# Antibody Fv designs against ribosomal protein L37AE/L43A

The starting design was an antibody Fv modelled against ribosomal protein L37AE/L43A from Hyphomicrobiales.

Starting design: VH: EVQLVESGGGLVQPGGSLRLSCAASGFTMIYILIHWVRQAPGKGLEWIGEIDPYNSFPNVHEKFKDRFTISVDKAKNSAYLQMNSLRAEDTAVYYCTRFDLEQGIPPPFDVWGQGTLVTVSS VL: DIQLTQSPSSLSASVGDRVTITCRASESVSVGGINLLQWYQQKPGKAPKLLIYAASNLQSGVPSRFSGSGSGTDFTLTISSLQPEDFATYYCQQIYYPLTFGQGTKLEIK

Target, possibly one domain of the protein: MNADDTITCPRCRQGLVIPVKVKRTGEVIYLCEECEAVWFSPDTIDYATFNYFNLYMERLGLPDSWAELERIQR

This is the structural model for those sequences.
Amino acid sequence: MNADDTITCPRCRQGLVIPVKVKRTGEVIYLCEECEAVWFSPDTIDYATFNYFNLYMERLGLPDSWAELERIQR
Amino acid sequence: EVQLVESGGGLVQPGGSLRLSCAASGFTMIYILIHWVRQAPGKGLEWIGEIDPYNSFPNVHEKFKDRFTISVDKAKNSAYLQMNSLRAEDTAVYYCTRFDLEQGIPPPFDVWGQGTLVTVSS
Amino acid sequence: DIQLTQSPSSLSASVGDRVTITCRASESVSVGGINLLQWYQQKPGKAPKLLIYAASNLQSGVPSRFSGSGSGTDFTLTISSLQPEDFATYYCQQIYYPLTFGQGTKLEIK
Repeated sequence: MNADDTITCPRCRQGLVIPVKVKRTGEVIYLCEECEAVWFSPDTIDYATFNYFNLYMERLGLPDSWAELERIQR
Repeated sequence: EVQLVESGGGLVQPGGSLRLSCAASGFTMIYILIHWVRQAPGKGLEWIGEIDPYNSFPNVHEKFKDRFTISVDKAKNSAYLQMNSLRAEDTAVYYCTRFDLEQGIPPPFDVWGQGTLVTVSS
Repeated sequence: DIQLTQSPSSLSASVGDRVTITCRASESVSVGGINLLQWYQQKPGKAPKLLIYAASNLQSGVPSRFSGSGSGTDFTLTISSLQPEDFATYYCQQIYYPLTFGQGTKLEIK
């Protein structure tokens, strides 16, 4: 999924799920702008398959801040 | 031991309101969704909605959105179902259950409360 | 909404029988190769009890005579040798939004 392939968040059904890169690891994740639900593959994005962004970042030893992320442009 | 206990059920007249409680023990409501499910007498299971205690964000089925709200009080380790404008068809046993989201696809609804009966009758 | 249709709606069987119950979804309940389909057992006056999650994973503490199979839209719960405590109502459930349950299958002693 690239920056032009945004979808309505299936978790909160209000925000958009966008691809972002974690600056320090280079990993691309799929993150809702509103509720911060996160997925690790575009084909797993669904209501019940989400993870918590802060828990993911904590497990990496990183701050749970959008400053750690880089939006993916076309 | 991990438990959920519902309370607050009872007899209420049509048009009335009732607040159900779901008290958790043996775990803390952090990364664990609390869901509400009801069952009318002799009928099947019907999902009402859930709340994420992490951000206090509820998801309520469109069928109930205008009459039911779900909330959480993390200090009391409890979730609540507020029901307004009650109708006869809302007569059911109301259950709370949990969905632990710390790992990929964990087993959903692994712990249920015993249920609390709501009867809506004139 | 994804509808789940169970077959049969009721069933009479004897202790020791092999029992199968099917659940058909109106749309696929797979995401990323994972089937978001559960099976529950419910006895009168009790809350449901989780048996199987993600179509085929046996929940901790559930006897191995219970098994689940299927993918996409068609799923089966199997009890390989029915025991007296297995007489109950069984529900399938999917967890796409909004969450839905099958109508139930009542399993009675013959």

Numbering runs sequentially along each chain, without an antibody scheme. Heavy E50 and D52 formed salt bridges with target R11, while heavy Y31 and Y54 lay against target Y52 and N54. The light chain covered much of the target stretch from D43 to T49 and reached target R13. All structures and outcomes here were computed, and none was tested experimentally.

## 1. Heavy Y31R and N59I

Heavy Y31 rested against target Y52, N54 and L55, hydrogen bonding to N54. Heavy N59 bonded to the backbone of target R11.

The variant gave a large loss in predicted affinity. It had no reliable pose, so losing the ring or either hydrogen bond was only a possible cause.

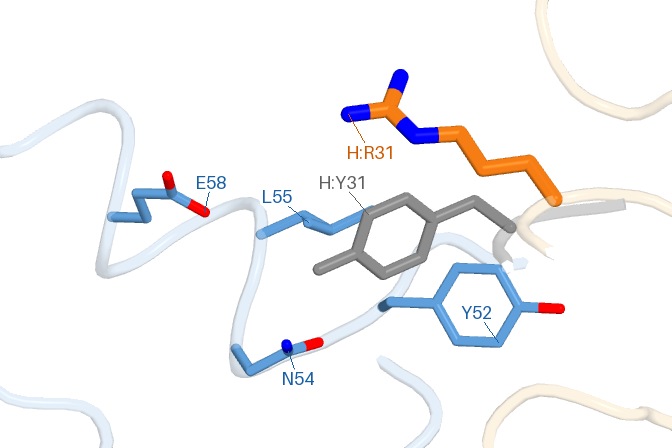
Heavy Y31R near target Y52, N54, L55 and E58, with the old side chain gray, the new one orange and the target residues blue. Only one of the repeated predictions is pictured each time, with dashes for its possible hydrogen bonds; the description keeps to bonds found in a majority of the models.

## 2. Heavy L33S and G104E, light G32S and Y97M

Heavy L33 touched target R11 and F50, and heavy G104 grazed target N51. Light G32 shared a backbone hydrogen bond with target D43, while light Y97 met target R13 and Y47, bonding to R13.

With these mutations, binding was expected to weaken sharply. The complex was too uncertain to show which was responsible.

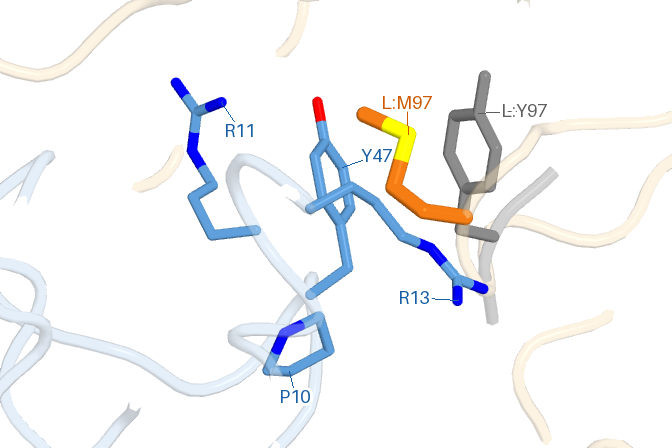
Light Y97M beside target P10, R11, R13 and Y47.

## 3. Heavy L33S and L101P, light Y96V and Y97W

Heavy L33 contacted target R11 and F50, and heavy L101 target F50 and Y52. Light Y96 leaned on target D46, and light Y97 on target R13 and Y47.

This variant was predicted to roughly match the affinity of the starting design, which remained the current lead. Heavy P101 and light W97 preserved their packing, but heavy S33 and light V96 hardly reached the target. New contacts with target E34 and C35 may have offset lost hydrogen bonds to target R13, Y47 and R59.

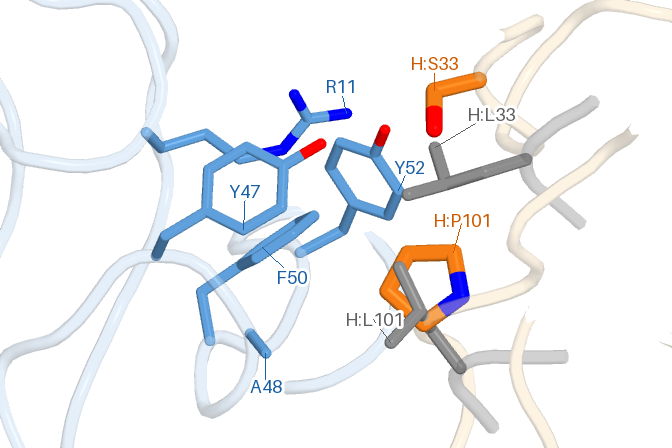
Heavy L101P and L33S with target R11, Y47, A48, F50 and Y52.

## 4. Heavy E50A and D52N, light V31I and L99N

Heavy E50 and D52 paired with target R11 and hydrogen bonded to target Y47 and Y52, respectively. Light V31 touched target T44 and D46, and light L99 target Y47.

Predicted affinity worsened greatly, and no dependable pose emerged. Neutralizing both partners of the target's arginine was a plausible cause, though the light mutations may have contributed.

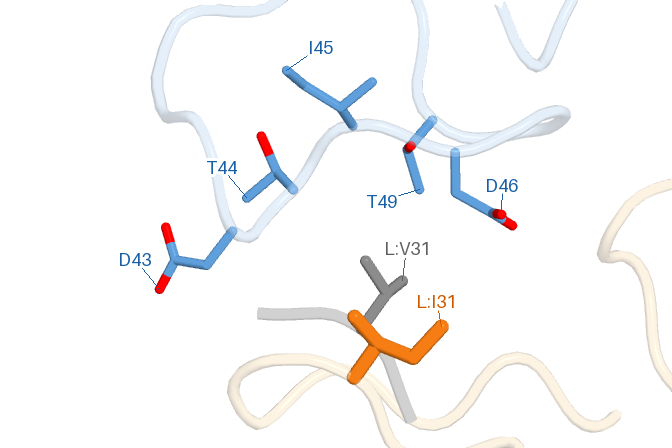
Light V31I, laid onto the earlier design's pose, near target D43, T44, I45, D46 and T49.

## 5. Heavy Y31H, F57Y and L101I, light V31W

Heavy Y31 lay against target Y52, N54 and L55, heavy F57 against target C12, and heavy L101 against target F50 and Y52. Light V31 met target T44 and D46.

The result was a steep loss of computed affinity. Tryptophan may have been too bulky for the valine's site, but there was no trustworthy structure to check.

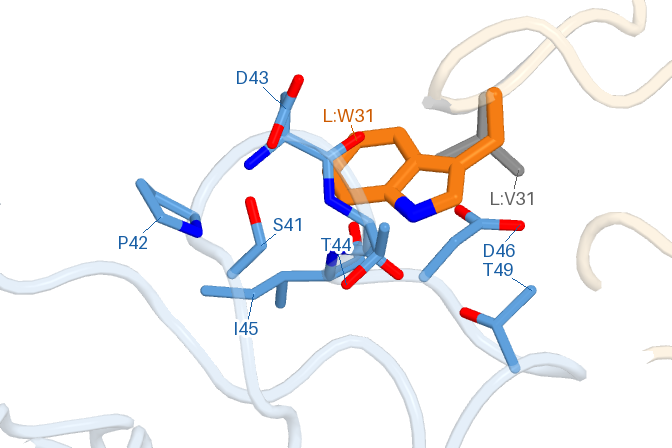
Light V31W, overlaid on the earlier pose, near target S41 through D46 and T49.

## 6. Light Y96R and Y97F

In CDR-L3, light Y96 rested on target D46. Light Y97 contacted target R13 and Y47, with a hydrogen bond to R13.

With both mutations applied, binding was expected to strengthen greatly, and this design became the current lead. Light R96 added a salt bridge to target D46, while light F97 kept the packing without the hydrogen bond. The new charge pair probably helped, although neither mutation was tested alone.

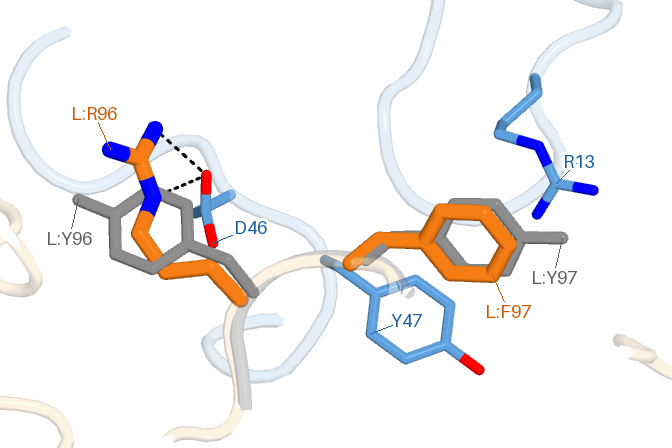
Light Y97F and Y96R with target R13, D46 and Y47.

## 7. Light V31Y, R96V, F97W and L99V

Light V31 touched target T44 and D46, and light R96 paired with that aspartate. Light F97 and L99 both met target Y47, with the phenylalanine also reaching target R13.

The variant was predicted to lose much of its affinity and could not be placed reliably. Valine cannot form the salt bridge, and a large ring at light 31 may again have caused crowding.

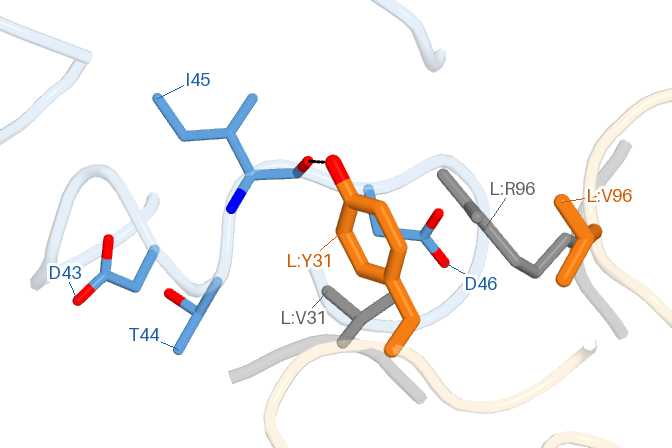
Light V31Y and R96V near target D43, T44, I45 and D46.

## 8. Heavy D52K, N55M and E102K, light I95V

Heavy D52 engaged target R11 and Y52, heavy N55 brushed target C35, and heavy E102 made a backbone hydrogen bond to target R59. Light I95 sat against target A48.

Modelled affinity worsened. Heavy K52 still touched target Y52 but lost the salt bridge and hydrogen bond. Heavy M55 met target C35, heavy K102 shifted to target L55, and light V95 stayed on target A48. Reversing a charge beside target R11 was the likeliest of several possible costs.

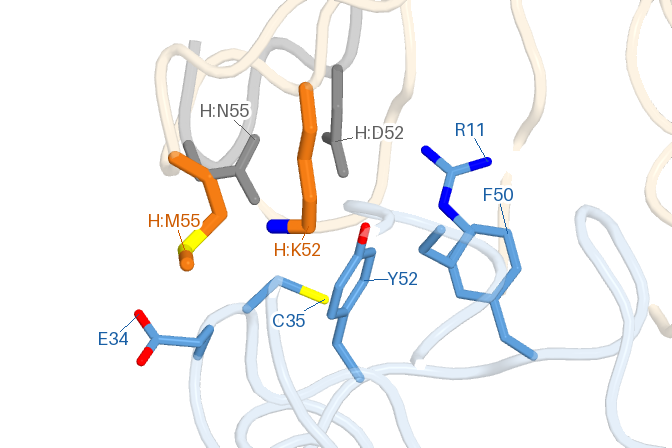
Heavy D52K and N55M with target R11, E34, C35, F50 and Y52.

## 9. Heavy P53S, F57L and F99W, light F97L

Heavy P53 had no stable target contact, heavy F57 touched target C12, and heavy F99 target A48. Light F97 lay against target R13 and Y47.

The variant gained predicted affinity and became the current lead, retaining light R96. Heavy L57 now also reached target R11, and heavy W99 added target Y47. Light L97 kept both neighbours, while heavy S53 remained out of contact. Broader packing may explain the gain, although some contacts from heavy L33 and N59 disappeared.

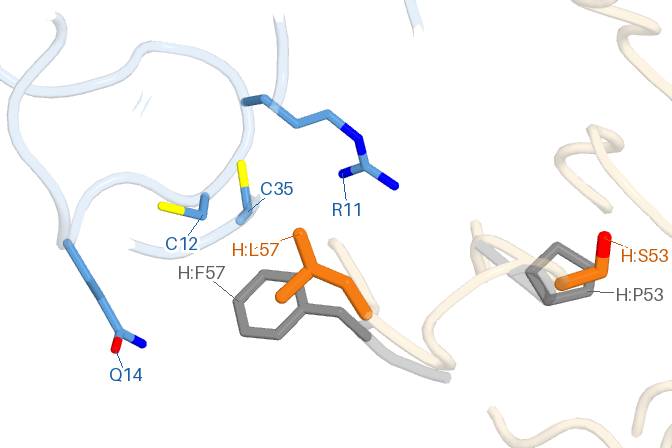
Heavy F57L and P53S near target R11, C12, Q14 and C35.

## 10. Heavy L33I, light I95L

In the current lead, heavy L33 contacted target F50, and light I95 target A48.

With these swaps, binding was expected to weaken. Heavy I33 held its contact, but light L95 only skimmed target D46, Y47 and A48, and heavy L57 left target R11 and C12. Since leucine and isoleucine are isomers, side-chain shape probably mattered at one or both sites.

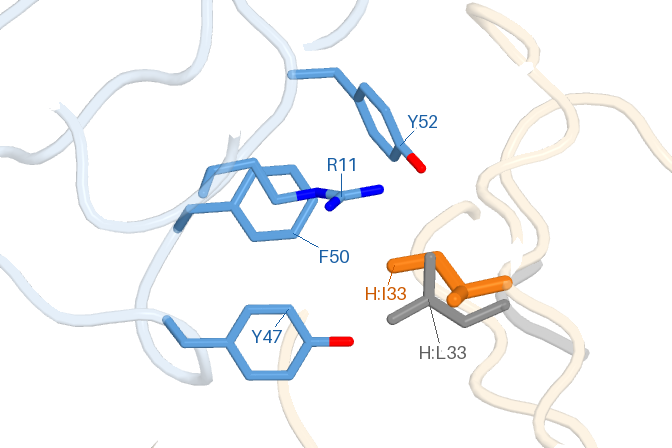
Heavy L33I among target R11, Y47, F50 and Y52.

## 11. Heavy E50K, light L36M, I95L and L97N

Heavy E50 bonded to target R11 and Y47. Light L36 and I95 both touched target A48, and light L97 met target R13 and Y47.

This variant was predicted to bind far more weakly, with no credible pose. Repulsion between the new lysine and target R11 was a reasonable but unisolated explanation.

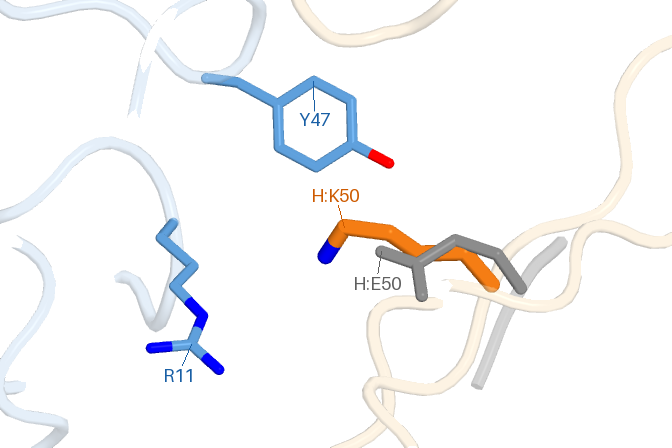
Heavy E50K beside target R11 and Y47.

## 12. Heavy Y31W, light I95K

Heavy Y31 contacted target Y52, N54 and L55, hydrogen bonding to N54. Light I95 rested on target A48.

Computed affinity fell. Heavy W31 kept the packing but lost the bond, light K95 made only glancing contact, and heavy L57 again disengaged. The missing hydroxyl or a charge in a nonpolar site could have been responsible.

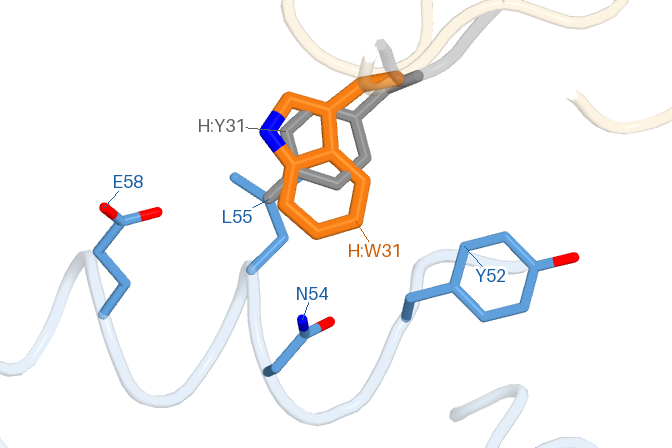
Heavy Y31W with target Y52, N54, L55 and E58.

## 13. Heavy Q103P, light R96K

Heavy Q103 made no lasting target contact, while light R96 formed the salt bridge with target D46.

The pair brought a loss in predicted affinity. Light K96 scarcely reached the aspartate, suggesting that arginine's length and forked tip mattered beyond its charge. Heavy P103 stayed out of contact but might have altered CDR-H3.

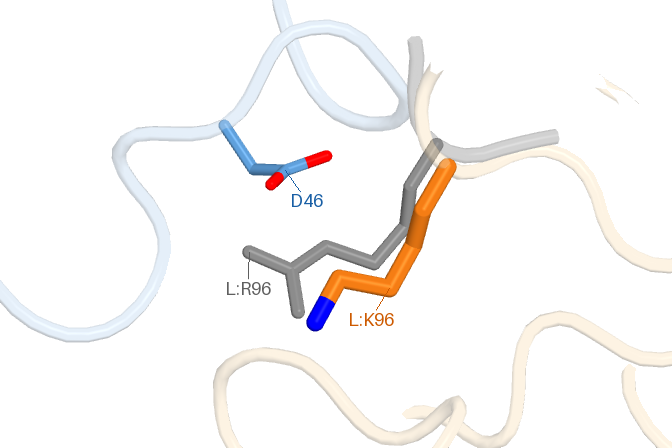
Light R96K next to target D46.

## 14. Heavy I30K, light L97F

Heavy I30 had no consistent target partner, and light L97 lay against target R13 and Y47.

With these mutations, binding was expected to stay about the same, and the current lead was kept. Heavy K30 remained uninvolved, and light F97 met the same two residues. Despite shifts in packing elsewhere, light 97 seemed to accept either hydrophobic side chain.

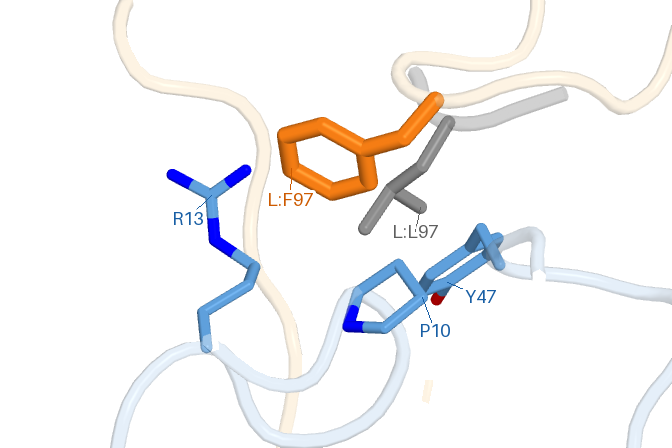
Light L97F near target P10, R13 and Y47.

## 15. Heavy L33Q, E50Y and D52I, light G32Y

Heavy L33 touched target F50, heavy E50 and D52 held target R11, and light G32 bonded to the backbone of target D43.

The variant was predicted to suffer a large drop in affinity, and its pose was unresolved. As in design 4, removing both acids was a likely contributor.

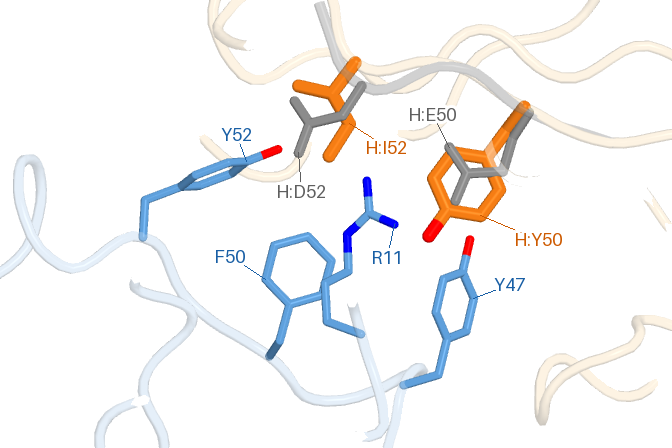
Heavy D52I and E50Y, placed on the earlier pose, with target R11, Y47, F50 and Y52.

## The final design and what the target favors

Design 9 was the best overall, with predicted binding far better than at the start. It carried heavy P53S, F57L and F99W, plus light Y96R and Y97L.

Final design: VH: EVQLVESGGGLVQPGGSLRLSCAASGFTMIYILIHWVRQAPGKGLEWIGEIDSYNSLPNVHEKFKDRFTISVDKAKNSAYLQMNSLRAEDTAVYYCTRWDLEQGIPPPFDVWGQGTLVTVSS VL: DIQLTQSPSSLSASVGDRVTITCRASESVSVGGINLLQWYQQKPGKAPKLLIYAASNLQSGVPSRFSGSGSGTDFTLTISSLQPEDFATYYCQQIRLPLTFGQGTKLEIK

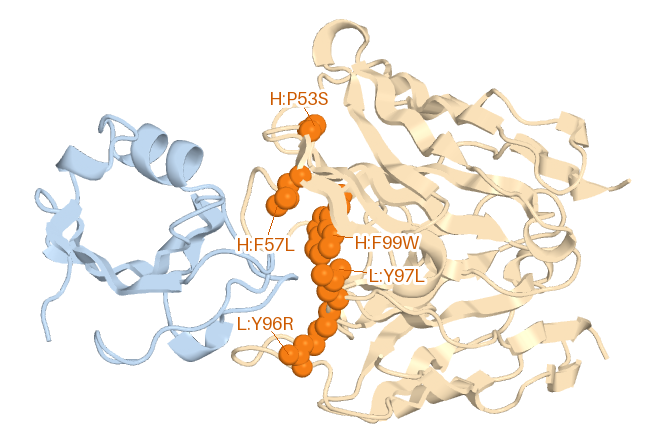
The final complex, with the target pale blue, the binder pale orange and side chains that differ from the start as orange spheres.

The predictions favored complementary charges: acids at heavy 50 and 52 for target R11, and arginine at light 96 for target D46. Around these, they favored hydrophobic packing, with heavy W99 and light I95 and L99 over target Y47 and A48, heavy L57 on target R11 and C12, and leucine or phenylalanine at light 97. Tyrosines at heavy 31 and 54 supplied both packing and hydrogen bonds at target N54.

Designs fared worse in the predictions when they neutralized or reversed the two acids, replaced light R96, light I95 or heavy Y31, or enlarged light V31. Because every design combined mutations, these preferences remain inferences.